Student: The target is an archaeal polymerase nucleotidyl transferase domain-containing protein.

Target sequence: MSYKSELKAAALQRVNEYIDKLVDAGIKPRSVILFGSYAKDSFTEESDIDICVIAENLPEEESARRSLSSHLPHRGVQAISYFPHEFLELLEKLNVMVLEIVEYGLPVIDDSTFAKAKVILERLKSEGVVKPERDGWRVTKP

Starting nanobody: QVQLVESGGGLVQAGGSLRLSCAASGSISIILTMGWYRQAPGKQRELVAAIQKRQPTVYADSVKGRFTLSRDNAKNTVYLQMNSLKPEDTAVYYCNVITLGEYWGQGTQVTVSS

This is the structural model for those sequences.
């Protein structure tokens, strides 16, 4: 097993553990999306695992949602969260973090919210509103 | 890497049944999600059913009550029991597996004749 394969297996185990932590804490996820360097296969030994959680029962304060892993910590995991409506609204507003999550994310759990987001992003790309680039996103107002 | 072996597709009369299976093998330590999508000619690929960690099984509204998804964790295999088949269920059915990547089967044709 290659060193990179060992890092992937360890990362997979941490994702598996974090899903258990979310559910054990009473969060009822609509979507759990792996994003960042592990989703883009650009990770190193020092990379954190980036997880996006979409759920209804999240803290009302935006700052708490954006730093979910400060409230539910797990070694090597960075977690950010959104309400379903909030996620889709931010996507329509071309929020760069949400664009990254939808373009490159792996939906480990999804009941429909991430799938809907994928459809929205494909429409925005086909209309020339956004274009992924090596170092970010190009936004072209219609 | 991960290999997916699909079976069980074919031609069936309306009202009939088919059972699809998908076995995942290869360099896998944990499988997080297994399920099925389908794509009819001229339509977008749509979710049919998925088993996800610590979640109720997800079914498309159009198949609820007629299709049942089950999983054999020891064999990394998922089964889609399709009952009361309708011509509208005609599509290529794709196995989908998520581990630390997303993997798709080659697709198996299901054709339901009236």
């Amino acid at each position: 097993m290659s060193y990179k394969s060992e890092l992937k297996a360890a990362a997979l185990q941490r994702v598996n553990e974090y899903i258990d932590k979310l559910v054990d804490a009473g969060i009822k996820p609509r979507s759990v999306i792996l994003f960042g360097s592990y989703a883009k296969d650009s990770f190193t030994e020092e990379s954190d695992i980036d997880i996006c959680v979409i759920a209804e029962n999240l803290p009302e304060e935006e700052s708490a949602r954006r730093s979910l892993s400060s409230h539910l910590p797990h070694r090597g995991v960075q977690a950010i969260s959104y309400f379903p409506h909030e996620f889709l609204e931010l996507l329509e507003k071309l929020n760069v973090m949400v664009l990254e999550i939808v373009e490159y994310g792996l939906p480990v759990i999804d009941d429909s919210t991430f799938a809907k987001a994928k459809v929205i992003l494909e429409r925005l790309k086909s209309e020339g509103v956004v274009k992924p680039e090596r170092d970010g996103w190009r936004v072209t107002k219609p | 890497q991960v290999q997916l072996v699909e079976s069980g597709g074919g031609l069936v009369q309306a009202g009939g049944s088919l059972r699809l299976s998908c076995a995942a093998s290869g360099s896998i330590s944990i499988i997080l999600t297994m399920g099925w999508y389908r794509q009819a000619p001229g339509k977008q690929r749509e979710l049919v059913a998925a088993i996800q960690k610590r979640q109720p099984t997800v079914y498309a509204d159009s198949v609820k009550g007629r299709f049942t998804l089950s999983r054999d964790n020891a064999k990394n295999t998922v089964y889609l029991q399709m009952n009361s088949l309708k011509p509208e269920d005609t599509a290529v059915y794709y196995c989908n597996v998520i581990t630390l990547g997303e993997y798709w089967g080659q697709g198996t044709q299901v054709t339901v004749s009236s």

Tutor: All the structures and binding outcomes here are computed predictions, and none comes from an experiment.

Student: Numbering straight along each chain, the first round changes T to D at position 99, in the binder's CDR3. What happens?

Tutor: That is a large predicted loss. T99 only grazes the target's L12, and the aspartate variant cannot be placed reliably on the target. A charge may be unwelcome beside that nonpolar residue, but so faint a contact does little to explain the result.

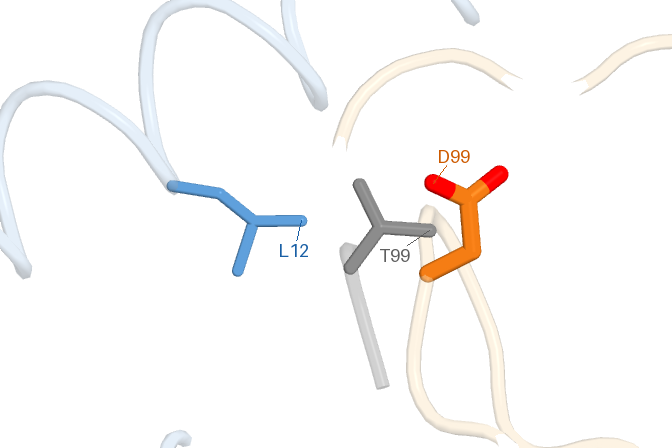
T to D at position 99 beside the target's L12, with the old side chain gray, the new one orange and target residues blue. Each close-up shows one of several predicted models, with close polar atoms joined by dashes; the text follows the consensus of the predictions, so the two can differ.

Student: What about R to L at position 54, in CDR2?

Tutor: It is expected to reduce affinity sharply. R54 forms salt bridges with D20 and D24 on a target helix and rests against V23. With leucine, no trustworthy complex emerges. Leucine could suit the valine, but it cannot pair with the acids, which probably matters more.

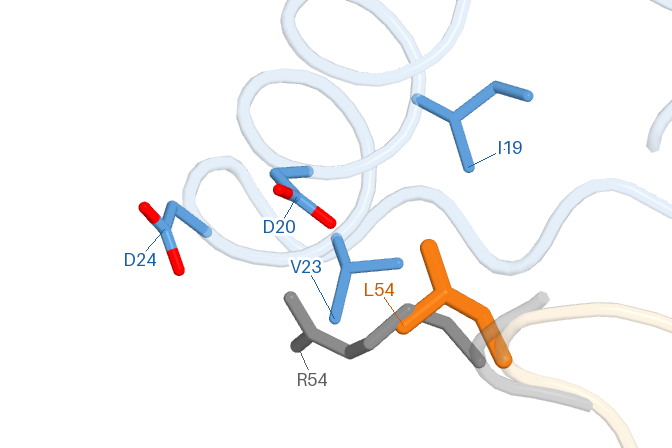
R to L at position 54, with the target's I19, D20, V23 and D24.

Student: And L to F at position 100, in CDR3?

Tutor: The variant is predicted to bind much more weakly. L100 sits against the target's helical K8 and L12 and the strand residue L34. Phenylalanine leaves the binding arrangement uncertain. Both side chains are hydrophobic, so the trouble may be fitting a broad, rigid ring there.

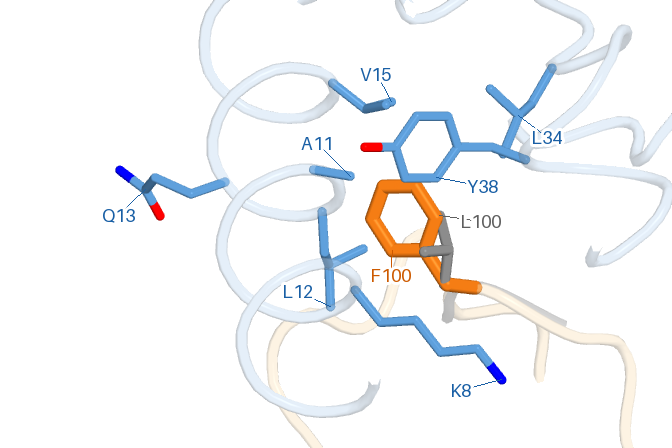
L to F at position 100, overlaid on the earlier design's pose, near the target's K8, L12 and L34.

Student: How does L to K at position 32, in CDR1, fare?

Tutor: It is expected to hurt badly. L32 spans the target's helix and strand, touching L12, N16 and V108, while the lysine variant has no dependable placement. Burying a charge in this largely nonpolar patch is likely to be costly. The starting nanobody remains the best design so far.

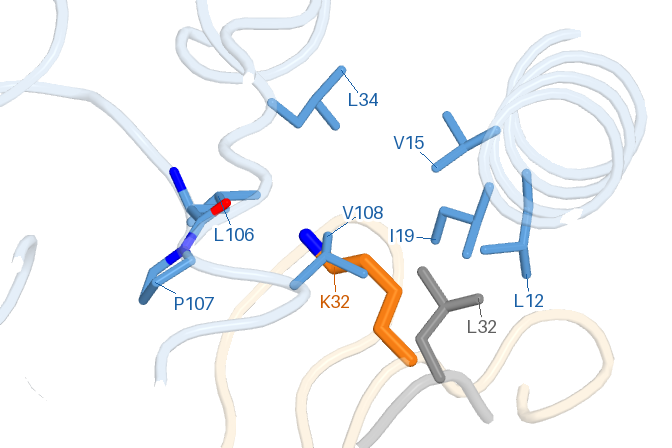
L to K at position 32, overlaid on the earlier design's pose, near the target's L12, V15 and V108.

Student: Next is K to P at position 53, in CDR2.

Tutor: This brings a large predicted gain. K53 hydrogen-bonds to the target's N16, forms a salt bridge with D20 and lies along I19. Proline gives up the polar bonds and nestles against I19 and V108. Elsewhere, the binder's R54 gains contact with I19 and its L100 with Y38, while its I30 and L32 lose N16. Nonpolar contact and a stiffer loop may outweigh the lost bonds. P53 is carried forward.

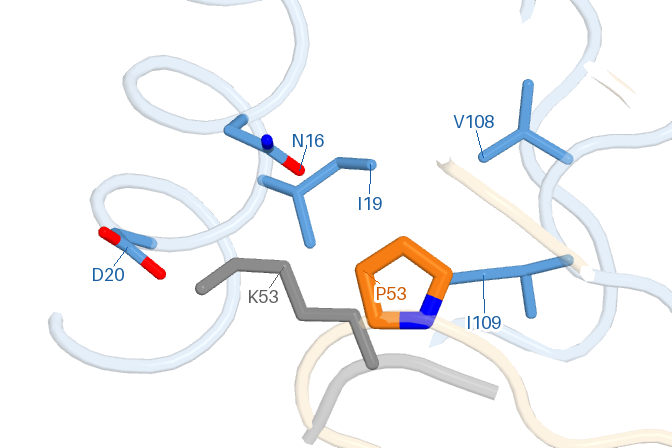
K to P at position 53, with the target's N16, I19, D20 and V108.

Student: On that design, what does L to F at position 32 do?

Tutor: It is expected to reduce affinity. Leucine here touches the target's L12, V15 and V108. Phenylalanine keeps them and adds N16, but the binder's I98 loses the target's L106. The ring may be nudging CDR3 aside, so a contact gained in one place can have a price in another.

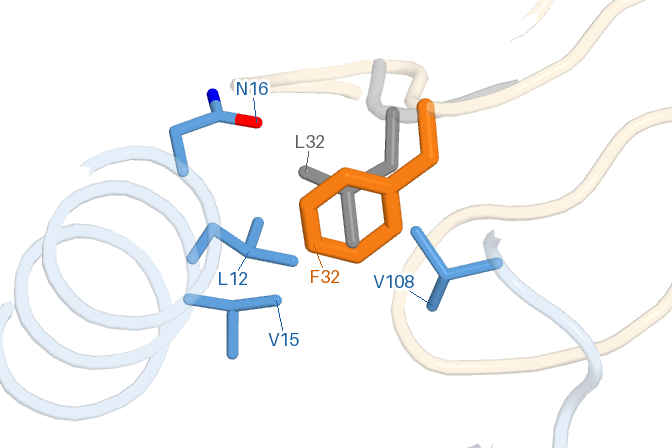
L to F at position 32, with the target's L12, V15, N16 and V108.

Student: And Q to L at position 55, in CDR2?

Tutor: That one is a predicted loss. Glutamine and leucine both lie against I109 on the target's strand, so the contacts don't explain the difference.

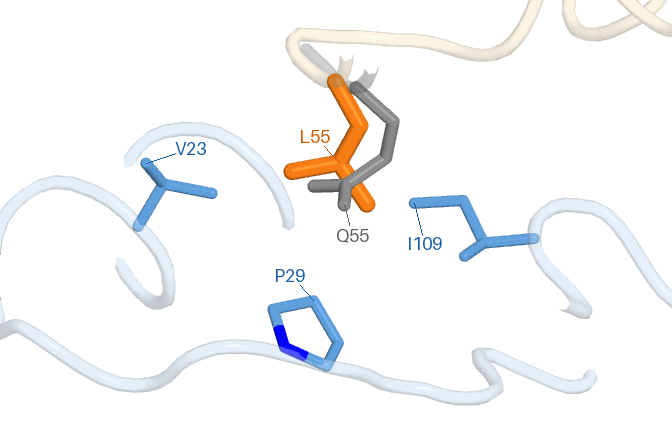
Q to L at position 55, with the target's V23, P29 and I109.

Student: Suppose we combine L to F at position 32, Q to L at position 55 and G to S at position 101, in CDR3.

Tutor: Together they are expected to hurt a great deal. F32 trades the target's V15 for N16, and L55 stays on I109. G101 just brushes the target's L106, and serine adds only a faint touch of K8. Some contacts appear elsewhere, but the binder's I30, P53 and R54 lose L12, I19 and V23 respectively. That suggests a poorer seat on the helix, though the serine's share cannot be separated. The design with only P53 stays ahead.

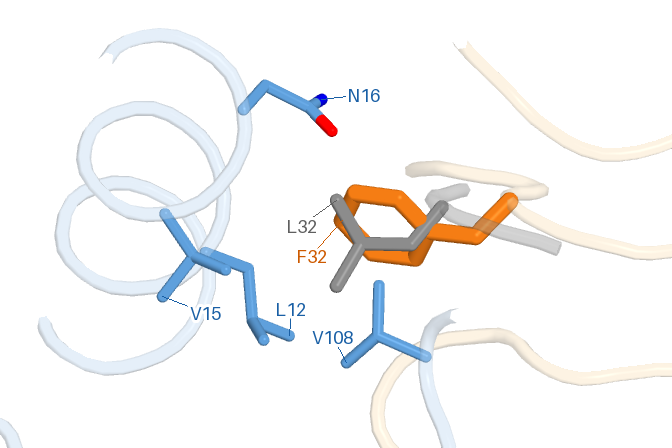
L to F at position 32, one of this round's changes, with the target's L12, V15, N16 and V108.

Student: What comes of T to R at position 33, in CDR1?

Tutor: The nanobody is predicted to bind more tightly. T33 hydrogen-bonds to the backbone of the target's V108. Arginine lies against V108 and bonds to the backbone of D110 instead. Its long stem and polar tip seem to suit this strand, even though the binder's I98 loses L106 and V108. R33 joins P53 in the best design so far.

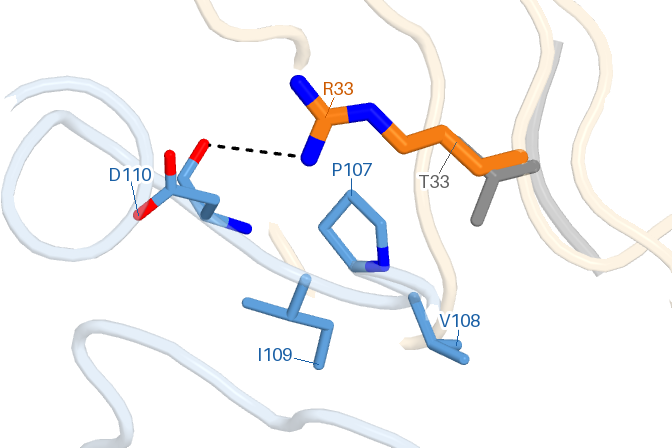
T to R at position 33, with the target's P107, V108, I109 and D110.

Student: Now we have L to F at position 32, P to K at position 53 and G to S at position 101.

Tutor: The combination is expected to enhance affinity. Where leucine touches only the target's L12 and V108, F32 also reaches V15, N16 and I19. K53 gives up proline's contact with V108 but restores the hydrogen bond to N16 and the salt bridge with D20. S101 hydrogen-bonds to K8, where glycine only skims L106. The binder's I98 regains L106 and V108 and its I30 regains N16, though R54 loses I19 and L100 loses Y38.

No single change can take the credit. Since F32 alone is a predicted loss earlier and P53 a predicted gain, their value seems to depend on their neighbors, now including R33. All three changes are carried forward.

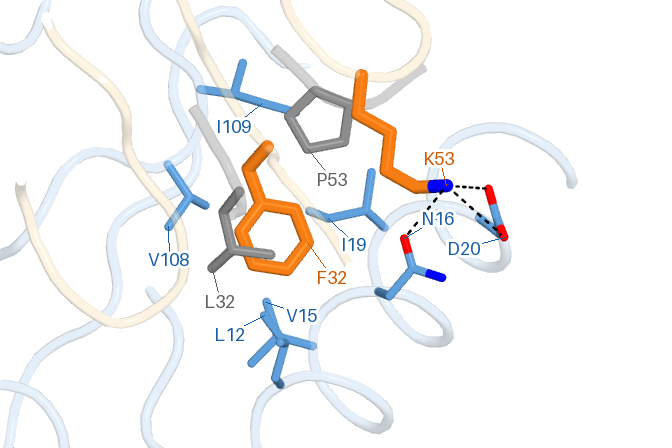
L to F at position 32 and P to K at position 53, with the target's L12, V15, N16, I19, D20 and V108.

Student: How about F to Y at position 32, K to L at position 53 and L to M at position 100?

Tutor: The predicted loss is large, and the complex is too uncertain to read new contacts from. Tyrosine brings a hydroxyl to F32's mostly nonpolar patch, and leucine cannot make K53's polar bonds. Methionine replaces a branched side chain fitted among the target's K8, A11, L12, V15 and L34. Any of these could contribute.

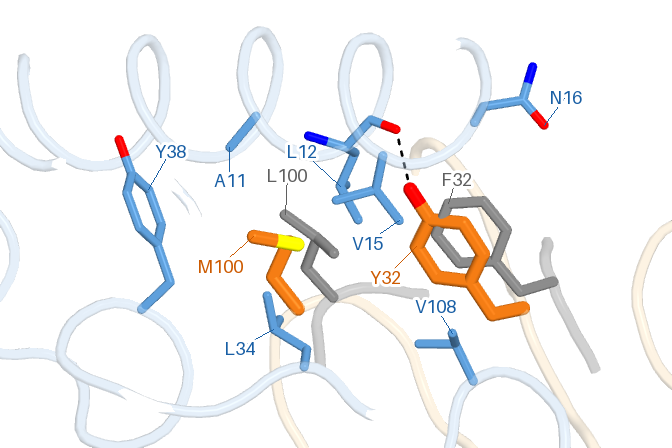
L to M at position 100 and F to Y at position 32, with the target's A11, L12, V15, L34 and V108.

Student: What if the only change is K to S at position 53?

Tutor: Binding is predicted to be far weaker. Serine keeps the hydrogen bond to the target's N16 but loses the D20 salt bridge and the contact with I19. The binder's F32 also loses I19, and its I30 loses Q13 and N16. Proline does well earlier without a salt bridge, so charge is probably not the whole story. Lysine and proline both cover I19, and serine offers neither that cover nor the charge.

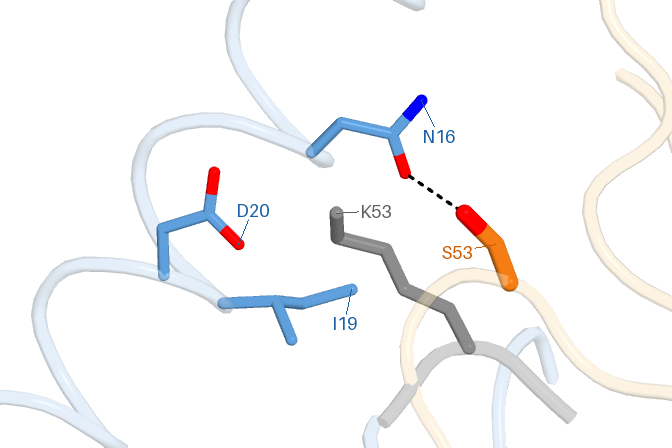
K to S at position 53, with the target's N16, I19 and D20.

Student: And V to H at position 58, in CDR2?

Tutor: Expect it to reduce affinity greatly. V58 touches D111 in a target loop, and histidine keeps that contact and adds a hydrogen bond to its backbone. Across the interface, though, the binder's I98 loses L106, L100 loses V15 and S101 loses its bond to K8. A bulkier residue at this edge may tilt CDR3 away.

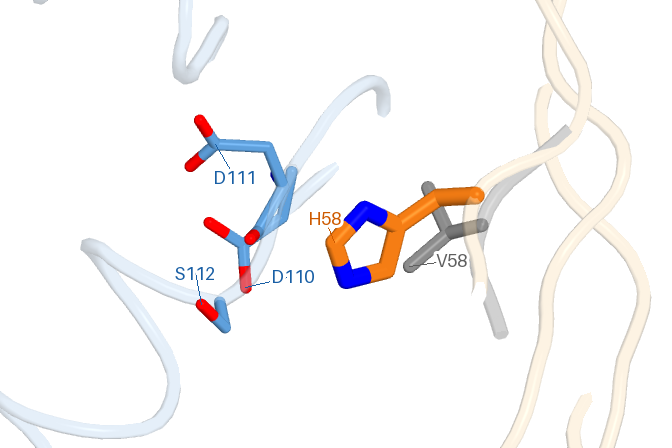
V to H at position 58, with the target's D110, D111 and S112.

Student: Take R to Y at position 54, T to V at position 99 and L to W at position 100.

Tutor: This set is expected to hurt severely, and it yields no credible bound arrangement. Tyrosine cannot form R54's salt bridges with the target's D20 and D24, tryptophan is much bulkier than the well-surrounded L100, and valine replaces a threonine with only glancing contacts. The result echoes the early rounds at these positions without isolating a cause.

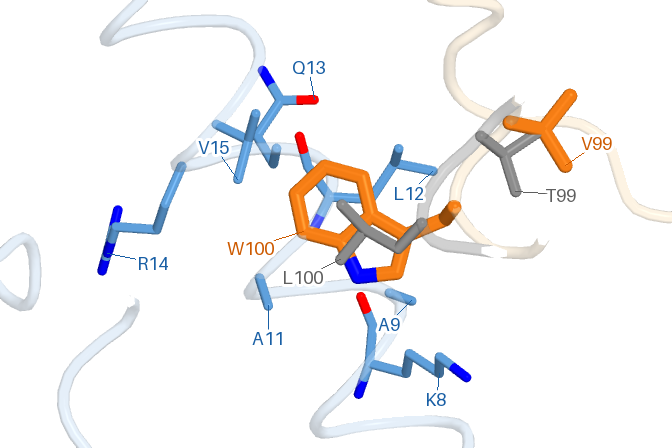
L to W at position 100 and T to V at position 99, overlaid on the earlier design's pose, near the target's K8, A11, L12 and V15.

Student: What about F to M at position 32, R to W at position 54 and Q to Y at position 55?

Tutor: They give a large predicted loss. The binder shifts on the target, and M32 keeps only L12 and V108 of phenylalanine's partners. W54 leaves D20, V23 and D24 to hydrogen-bond with N16, while K53 loses its own bond to N16. Y55 keeps glutamine's contacts with P29 and I109 and adds a bond to P29's backbone. The new bonds apparently cannot repay the lost salt bridges and nonpolar cover, though the blame cannot be divided.

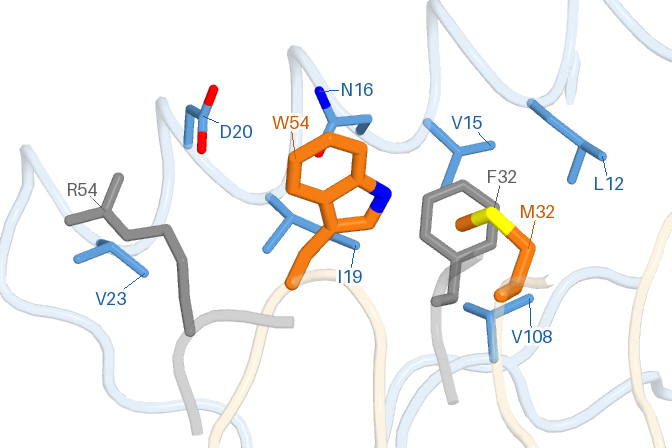
F to M at position 32 and R to W at position 54, with the target's L12, N16, D20, V23 and V108.

Student: Which design comes out best overall?

Tutor: The one from round ten, which is predicted to bind much more tightly than the start and has a confidently modelled interface. Its net changes are L to F at position 32, T to R at position 33 and G to S at position 101.

Final sequence: QVQLVESGGGLVQAGGSLRLSCAASGSISIIFRMGWYRQAPGKQRELVAAIQKRQPTVYADSVKGRFTLSRDNAKNTVYLQMNSLKPEDTAVYYCNVITLSEYWGQGTQVTVSS

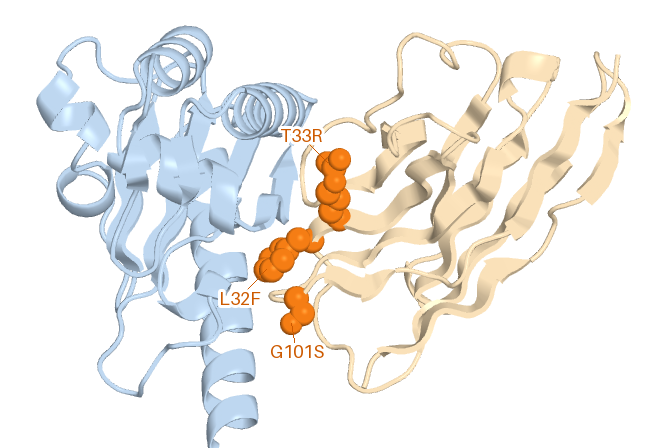
The whole final complex, with the target pale blue, the binder pale orange and side chains that differ from the start as orange spheres.

Student: So what does this target want from a binder?

Tutor: The predictions favor hydrophobic cover where the target's helix meets its strands. The binder's I30, F32, I98 and L100 supply it, over L12, V15, I19, L34, L106 and V108. Leucine is the preferred residue tried at position 100, while phenylalanine at position 32 is favored only in the right company.

Around that core, they favor arginine at position 54 for the target's D20 and D24, and a residue at position 53 that covers I19, either lysine or proline depending on context. Along the strand, the binder's R33 and Q52 bond to the backbone of D110, with Q55 against I109. At the edges, small side chains serve: V58 by the target's D111 and S101 by its K8.

They disfavor lysine at position 32, aspartate at position 99, aromatic rings at position 100 and losing the charge at position 54. They also caution against added bulk that gains one local contact while loosening the rest of the interface.